# Minibinder replacements against DNA polymerase III subunit theta

Target, DNA polymerase III subunit theta from Gammaproteobacteria: MNIANLTQEEKDKINVDLAASGVAYKERLNMPVVASEVERQQPAHLREYFNERLVFYRDRSEKLPDGKSVQYLKKEKYINCDKL

Starting binder, a 70-residue minibinder: MKKETTKERQERFWDAFEKLRAELRKGIDDGDDKKVAEALEQLRELAAEAEEQGDPELAEAAADTIELVE

Structure prediction before any mutation:
Amino acid sequence: MNIANLTQEEKDKINVDLAASGVAYKERLNMPVVASEVERQQPAHLREYFNERLVFYRDRSEKLPDGKSVQYLKKEKYINCDKL
Amino acid sequence: MKKETTKERQERFWDAFEKLRAELRKGIDDGDDKKVAEALEQLRELAAEAEEQGDPELAEAAADTIELVE
Repeated sequence: MNIANLTQEEKDKINVDLAASGVAYKERLNMPVVASEVERQQPAHLREYFNERLVFYRDRSEKLPDGKSVQYLKKEKYINCDKL
Repeated sequence: MKKETTKERQERFWDAFEKLRAELRKGIDDGDDKKVAEALEQLRELAAEAEEQGDPELAEAAADTIELVE
């Protein structure tokens, strides 16, 4: 791990990859996220890479066993809204 | 006297994960190897605790995040 020695392009690719994984993670947890807005924030020449990684992470999320944490958080927020 | 419930702990896990992802991104932007290493270490600890407590989805998400940087 030599982050300080990376070129700006290499740092940009890691950050794009990180952003893509974050979007997929938030979508699975039903957290506020807008994938197209995150894509727009990426360097233009890396947006294709961002979308490829996003597809990869979304596909993995769909195949994972459904965790109680996702249903737990969603259920809590839904129940609170019902108190209206 | 009230103690932290499983629900409250899991909410702390999700909040901690979001915070660590933000710290990781900032460390990468700054080229700060120490900050990145510290964030990765904390992510590994969070992932291990989440898996132990029966929250495999957070553990997997954290593991994916760690692998990105390594």

The site is a mostly helical face of the target. Binder helix 1 runs along target Lys11, Ile14, Asn15, Leu18, Tyr25, Lys26 and Leu29, and helix 2 meets the target's N-terminal loop around Ile3 and Ala4. Helix 3 reaches target Asp17, Leu18, Tyr25, Arg28 and Arg60.

All structures and effects here are computed, and none is confirmed by experiment. Each mutant is built on and compared with the incumbent, the best design up to that point.

## 1. T65H

In the T65H mutant, predicted recognition of the target is intact. Binder Thr65, in helix 3, only grazes target Leu18 and Ser21, whereas histidine rests against Leu18. The closer contact brings no evident benefit, so threonine stays.

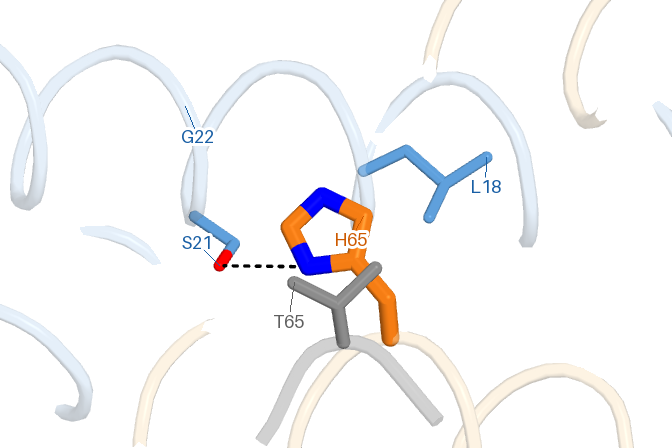
T65H near target Leu18, Ser21 and Gly22, with the old side chain in gray, the new one in orange and target residues in blue. Only one of the repeated predictions is pictured each time, with dashes for its possible hydrogen bonds; some don't hold up in repeat predictions, and the text doesn't count them.

## 2. E18R

Modeling suggests that, upon E18R, the binder loses much of its affinity. Binder Glu18, in helix 1, forms a salt bridge with target Lys26, and the mutant cannot be placed reliably on the target. Reversing the charge probably turns attraction into repulsion where binder Arg21 already lies near that lysine. Glutamate stays.

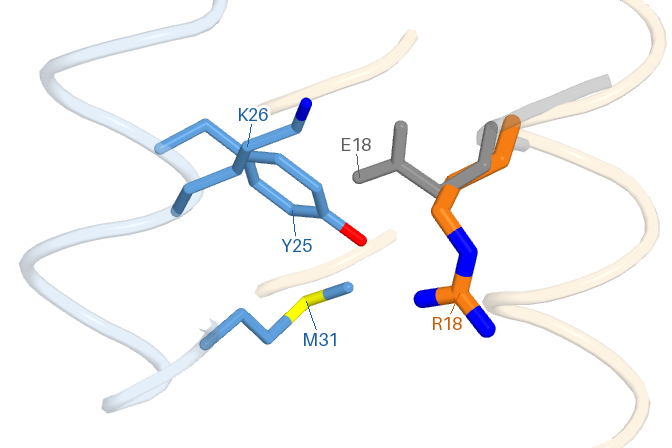
E18R laid onto the earlier design's pose, with target Tyr25, Lys26 and Met31.

## 3. E8V

With E8V, the binder is expected to bind about as strongly as before. Neither glutamate nor valine at this early position in helix 1 makes lasting contact with the target, which likely explains the indifference. The incumbent is unchanged.

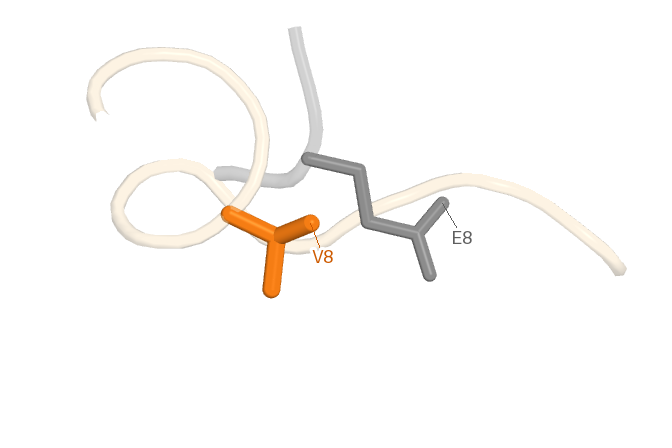
E8V, with the old binder laid onto the new pose and no target residue near enough to draw.

## 4. Q10E+E60L

The affinity of Q10E+E60L is estimated to be higher than the incumbent's. Binder position 10, in helix 1, stays clear of the target. In helix 3, binder Glu60 only brushes target Arg60 and Leu64, while leucine lies against both. Binder Glu57 also gains contact with target Leu64, and binder Asp64 with target Tyr57.

An uncharged side chain at binder position 60 may help the helix settle, but the two replacements are not tested apart. This mutant becomes the incumbent.

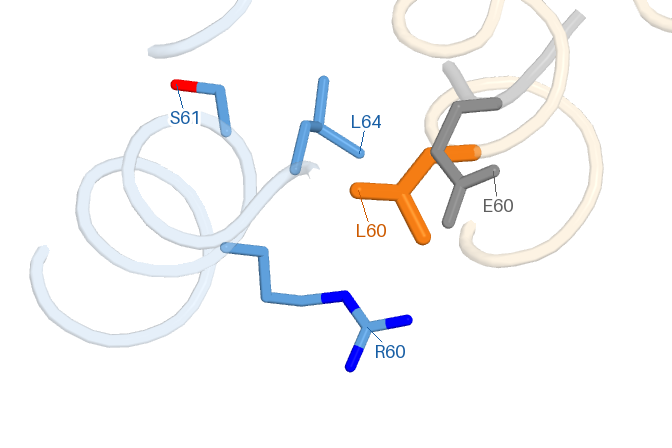
E60L beside target Arg60, Ser61 and Leu64.

## 5. V36A+A61L+L68M

V36A+A61L+L68M lowers predicted binding relative to the incumbent. Binder Ala36, in helix 2, keeps valine's contact with target Ile3. In helix 3, binder Leu61 adds target Ser21 to its contact with Tyr25, and binder Met68 adds target Tyr57 to Asp17 and Leu18.

Contacts shift elsewhere too, and binder Asp64 no longer packs against target Arg60. The bulkier helix 3 face may sit less well, though no single replacement can be blamed. None is kept.

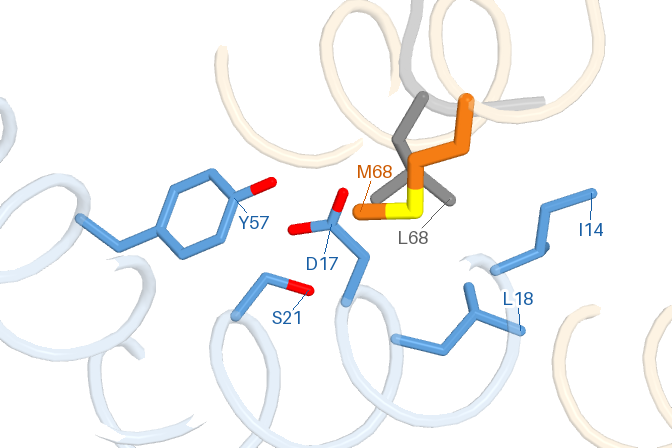
L68M among target Ile14, Asp17, Leu18, Ser21 and Tyr57.

## 6. F17Y+L68F

The change F17Y+L68F leaves the binder's modeled hold much looser. In the incumbent, binder Phe17 in helix 1 meets target Tyr25, and binder Leu68 meets target Asp17 and Leu18. The mutant has no trustworthy bound arrangement. Either the added hydroxyl or the rigid ring at position 68 could crowd the interface, and both are dropped.

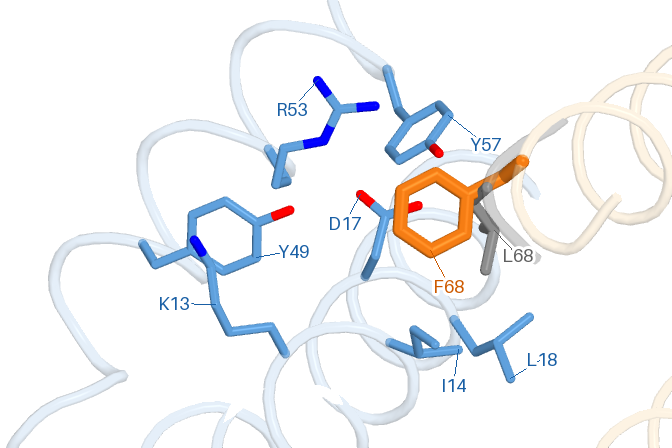
L68F with target Ile14, Asp17, Leu18 and Tyr57 among its neighbors.

## 7. R25I

In the R25I mutant, predicted recognition is poorer. At this helix 1 position, arginine and isoleucine both only skim target Asn15 and Leu18. Binder Thr65 gains contact with target Leu18, while binder Asp64 loses its packing against target Arg60. These small shifts do not clearly explain the decline. Arginine stays.

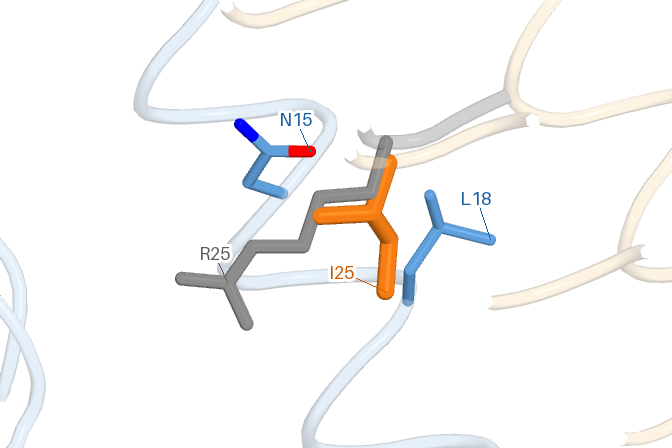
R25I next to target Asn15 and Leu18.

## 8. G31Y

Modeling suggests that G31Y costs the binder affinity. Binder Gly31, in the loop after helix 1, has only glancing contact with target Ile3, Ala4 and Lys11. Tyrosine presses against them and hydrogen-bonds to the backbone of target Leu6. Binder Asp29 gains a backbone hydrogen bond to target Lys11, while binder Asp33 loses touch with target Asn2.

Glycine adopts backbone angles that other residues find costly, so strain in the turn may outweigh the new contacts. Glycine stays.

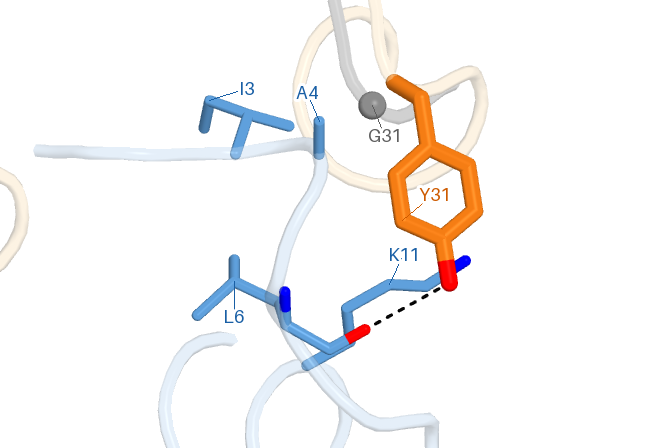
G31Y beside target Ile3, Ala4, Leu6 and Lys11.

## 9. I28H

With I28H, the binder is expected to bind far less strongly. Binder Ile28, near the end of helix 1, nestles against target Lys11 and Ile14, and the mutant yields no dependable complex. A polar ring probably suits this patch of aliphatic carbon poorly. Isoleucine stays.

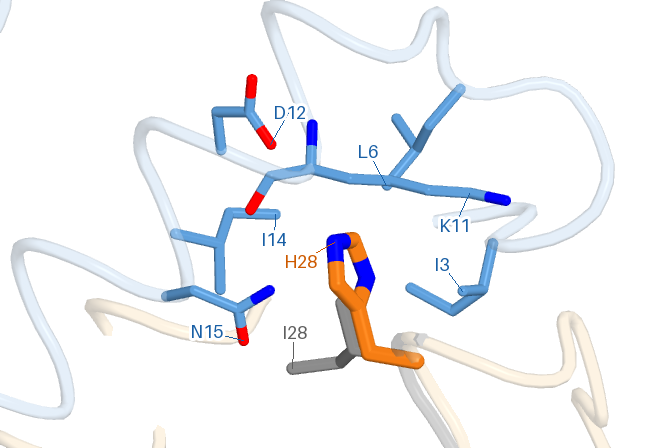
I28H laid onto the earlier design's pose, with target Ile3, Leu6, Lys11, Ile14 and Asn15.

## 10. R25F

The affinity of R25F is estimated to be far below the incumbent's. Phenylalanine leans on target Asn15, which binder Arg25 only skims. Binder Asp29 loses its hydrogen bond to that asparagine, and binder Asp33 loses contact with target Asn2. The ring may disrupt a polar pairing that the flexible arginine leaves room for. It is not adopted.

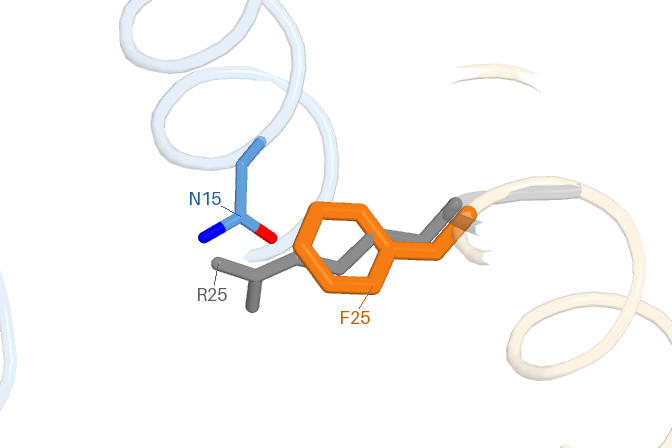
R25F at target Asn15, with the old binder laid onto the new pose.

## 11. D64N

D64N raises predicted binding relative to the incumbent. Binder Asp64, in helix 3, lies against target Tyr57 and forms a salt bridge with target Arg60. Asparagine keeps the tyrosine contact and hydrogen-bonds to the arginine, while binder Glu67 takes up the salt bridge.

A neutral amide is probably easier to bury beside an aromatic ring, and the arginine still has an acidic partner. This mutant becomes the incumbent.

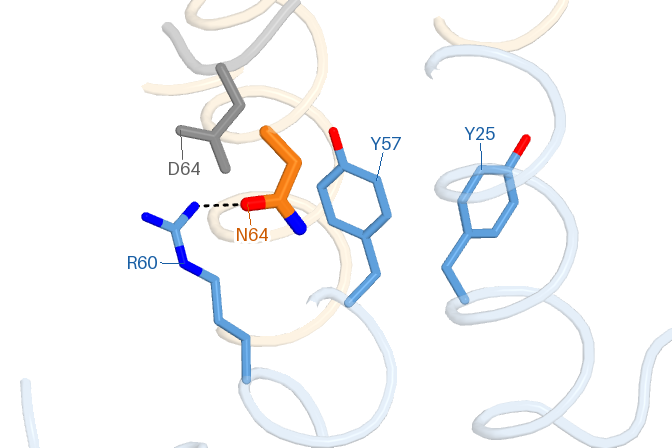
D64N with target Tyr25, Tyr57 and Arg60.

## 12. R25S

The change R25S makes the modeled hold much looser. In this incumbent, binder Arg25 lies along target Asn15 and Leu18, whereas serine only hydrogen-bonds to Asn15. Binder Glu18 loses its hydrogen bond to target Tyr25. Binder Arg21 loses both its packing against that tyrosine and its bond to the backbone of target Leu18.

Isoleucine, phenylalanine and serine all fare worse, which suggests that arginine's reach, flexibility or charge helps seat helix 1. Arginine stays.

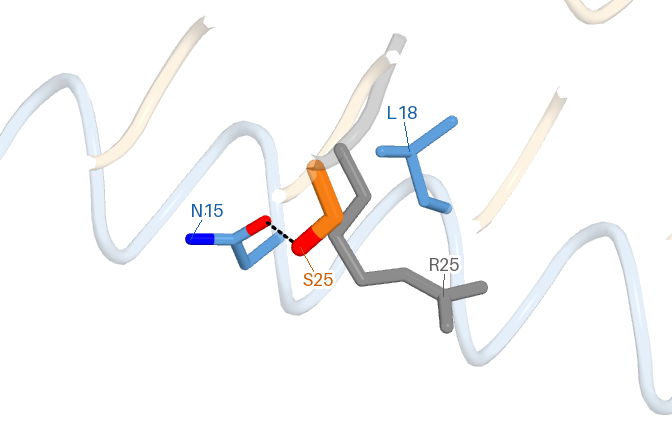
R25S next to target Asn15 and Leu18.

## 13. E18L+E52D

In the E18L+E52D mutant, predicted recognition is far poorer. Binder Glu18 hydrogen-bonds to target Tyr25 in the incumbent, and binder Glu52, in helix 2, has no persistent target contact. No reliable complex emerges for the mutant.

Loss of the carboxylate at position 18 is the likelier cause, consistent with E18R, but aspartate could also weaken helix 2. Neither replacement is kept.

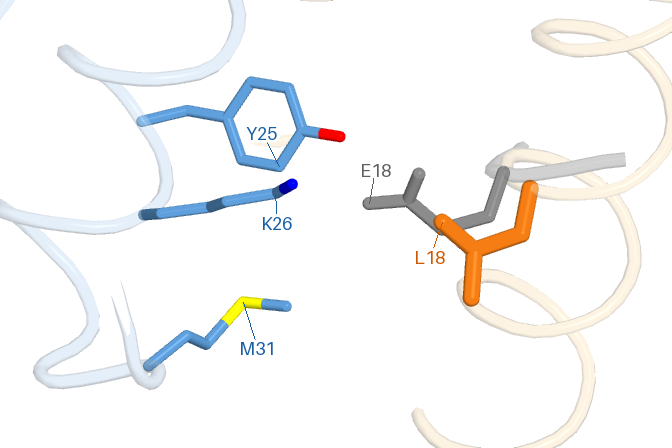
E18L laid onto the earlier design's pose, with target Tyr25, Lys26 and Met31.

## 14. L68I

Modeling suggests that, upon L68I, the binder gains affinity. Binder Leu68 touches target Asp17 and Leu18, and isoleucine extends this to target Ile14 and Tyr57. Elsewhere, binder Arg21 is no longer close to the like charge of target Lys26, and binder Arg25 eases off target Leu18.

The two side chains are the same size, so the gain probably reflects shape, with earlier branching fitting this largely hydrophobic patch better. This mutant becomes the incumbent.

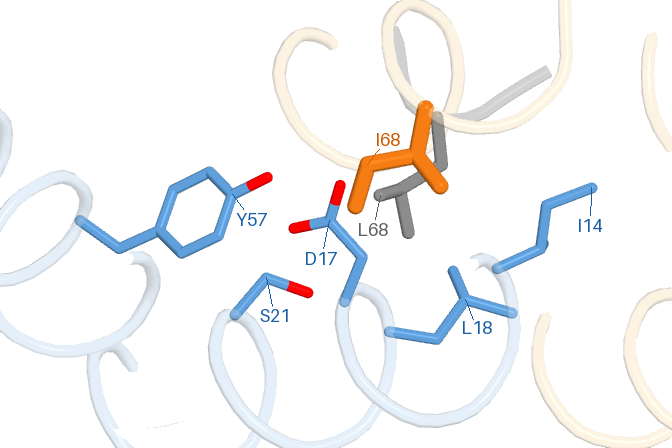
L68I among target Ile14, Asp17, Leu18, Ser21 and Tyr57.

## 15. E11I+I28V+D33S

With E11I+I28V+D33S, the binder is expected to bind more strongly. Binder position 11, in helix 1, remains off the interface, and binder Val28 keeps isoleucine's contacts with target Lys11 and Ile14. In helix 2, binder Ser33 retains the hydrogen bond to the backbone of target Ala4 but gives up aspartate's contacts with target Asn2 and Ile3.

Binder Asp29 gains a backbone hydrogen bond to target Lys11, so the smaller side chains may allow a closer approach. The credit cannot be divided, and all three replacements pass into the new incumbent.

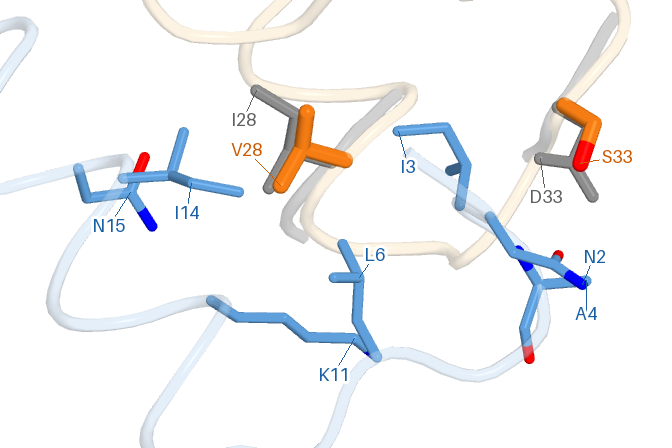
I28V and D33S with target Asn2, Ile3, Ala4, Lys11 and Ile14.

## 16. D29Q+A61G

The affinity of D29Q+A61G is estimated to be far below the incumbent's. At the end of helix 1, binder Gln29 keeps the backbone hydrogen bond to target Lys11 but lacks aspartate's bond to target Asn15. Binder Gly61 loses alanine's contact with target Tyr25, and binder Arg21 stops hydrogen-bonding to that tyrosine.

Glycine may also destabilize helix 3. Either replacement could be responsible, and both are dropped.

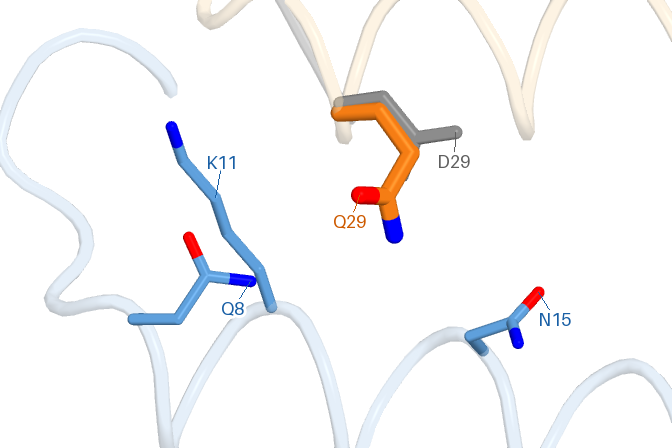
D29Q near target Gln8, Lys11 and Asn15.

## 17. V28S

V28S sharply lowers predicted binding relative to the incumbent. Binder Val28 sits against target Lys11 and Ile14, and with serine the binder has no well-defined placement. A small polar side chain does as badly as the larger histidine, which points to a need for aliphatic carbon here. Valine stays.

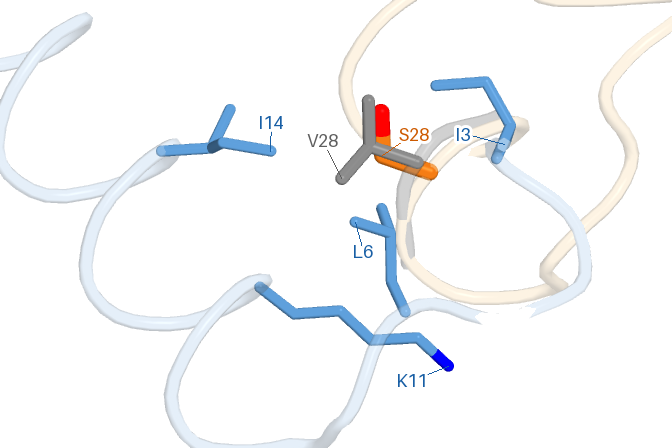
V28S laid onto the earlier design's pose, with target Ile3, Leu6, Lys11 and Ile14.

## 18. L60Q

The change L60Q leaves the modeled hold neither tighter nor looser. Binder Leu60 contacts target Arg60 and Leu64, and glutamine keeps only the latter. The position apparently does not require a fully hydrophobic side chain. With no clear gain, leucine stays.

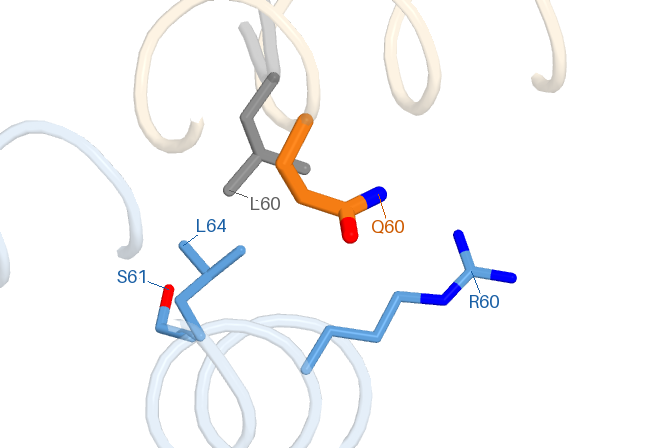
L60Q beside target Arg60, Ser61 and Leu64.

## 19. A61L

In the A61L mutant, predicted recognition is poorer. Like binder Ala61, leucine touches target Tyr25, and it also reaches target Ser21, but the binder shifts on the target. Binder Glu57 and Leu58 move against target Tyr25, while binder Phe17 and Glu18 lose their contacts with it and binder Trp14 leaves target Leu29.

The extra bulk seems to wedge helix 1 away, and may have contributed to the decline in mutant 5. Alanine stays.

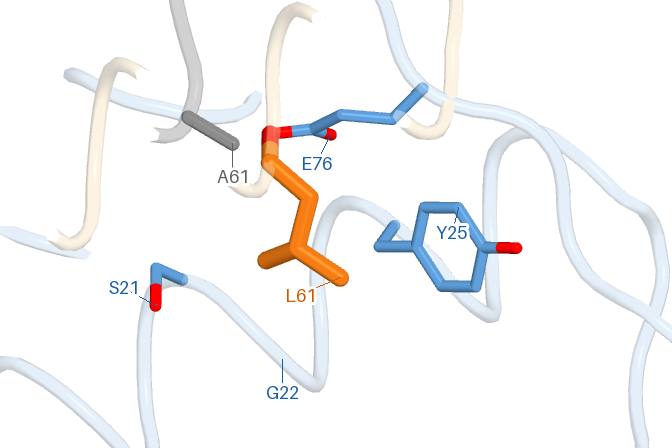
A61L with target Ser21, Gly22, Tyr25 and Glu76.

## The resulting design

The best design overall is mutant 15, which carries Q10E+E11I+I28V+D33S+E60L+D64N+L68I. Its interface is modeled with confidence, and its predicted binding is far better than the starting binder's.

Final binder: MKKETTKEREIRFWDAFEKLRAELRKGVDDGDSKKVAEALEQLRELAAEAEEQGDPELALAAANTIEIVE

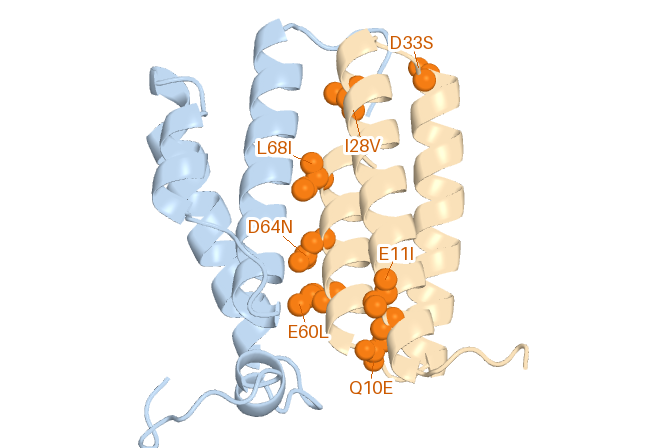
The final complex, with the target in pale blue, the binder in pale orange and side chains that differ from the start as orange spheres.

## What this target wants from a binder

The predictions favor enclosing target Tyr25 with binder Trp14 and Phe17, hydrogen bonds from binder Glu18 and Arg21, and a small alanine at binder position 61. Target Ile14 is best served by branched aliphatic residues, valine or isoleucine at binder position 28 and isoleucine at 68, which also covers target Leu18 and Tyr57.

Around target Asn15, they favor binder Arg25 and Asp29, followed by glycine in the turn at 31. Target Arg60 suits a neutral asparagine at binder position 64, with binder Glu67 supplying the charge, while binder Glu57 pairs with target Arg28. Binder positions 8, 60 and 65 tolerate the alternatives tried on their own.

The predictions disfavor a positive charge at binder position 18, polar residues at 28, the tested substitutes for arginine at 25, and bulk at 31 or 61. Added contact alone is a poor guide on this target, since a larger side chain can gain neighbors while disturbing the contacts around it.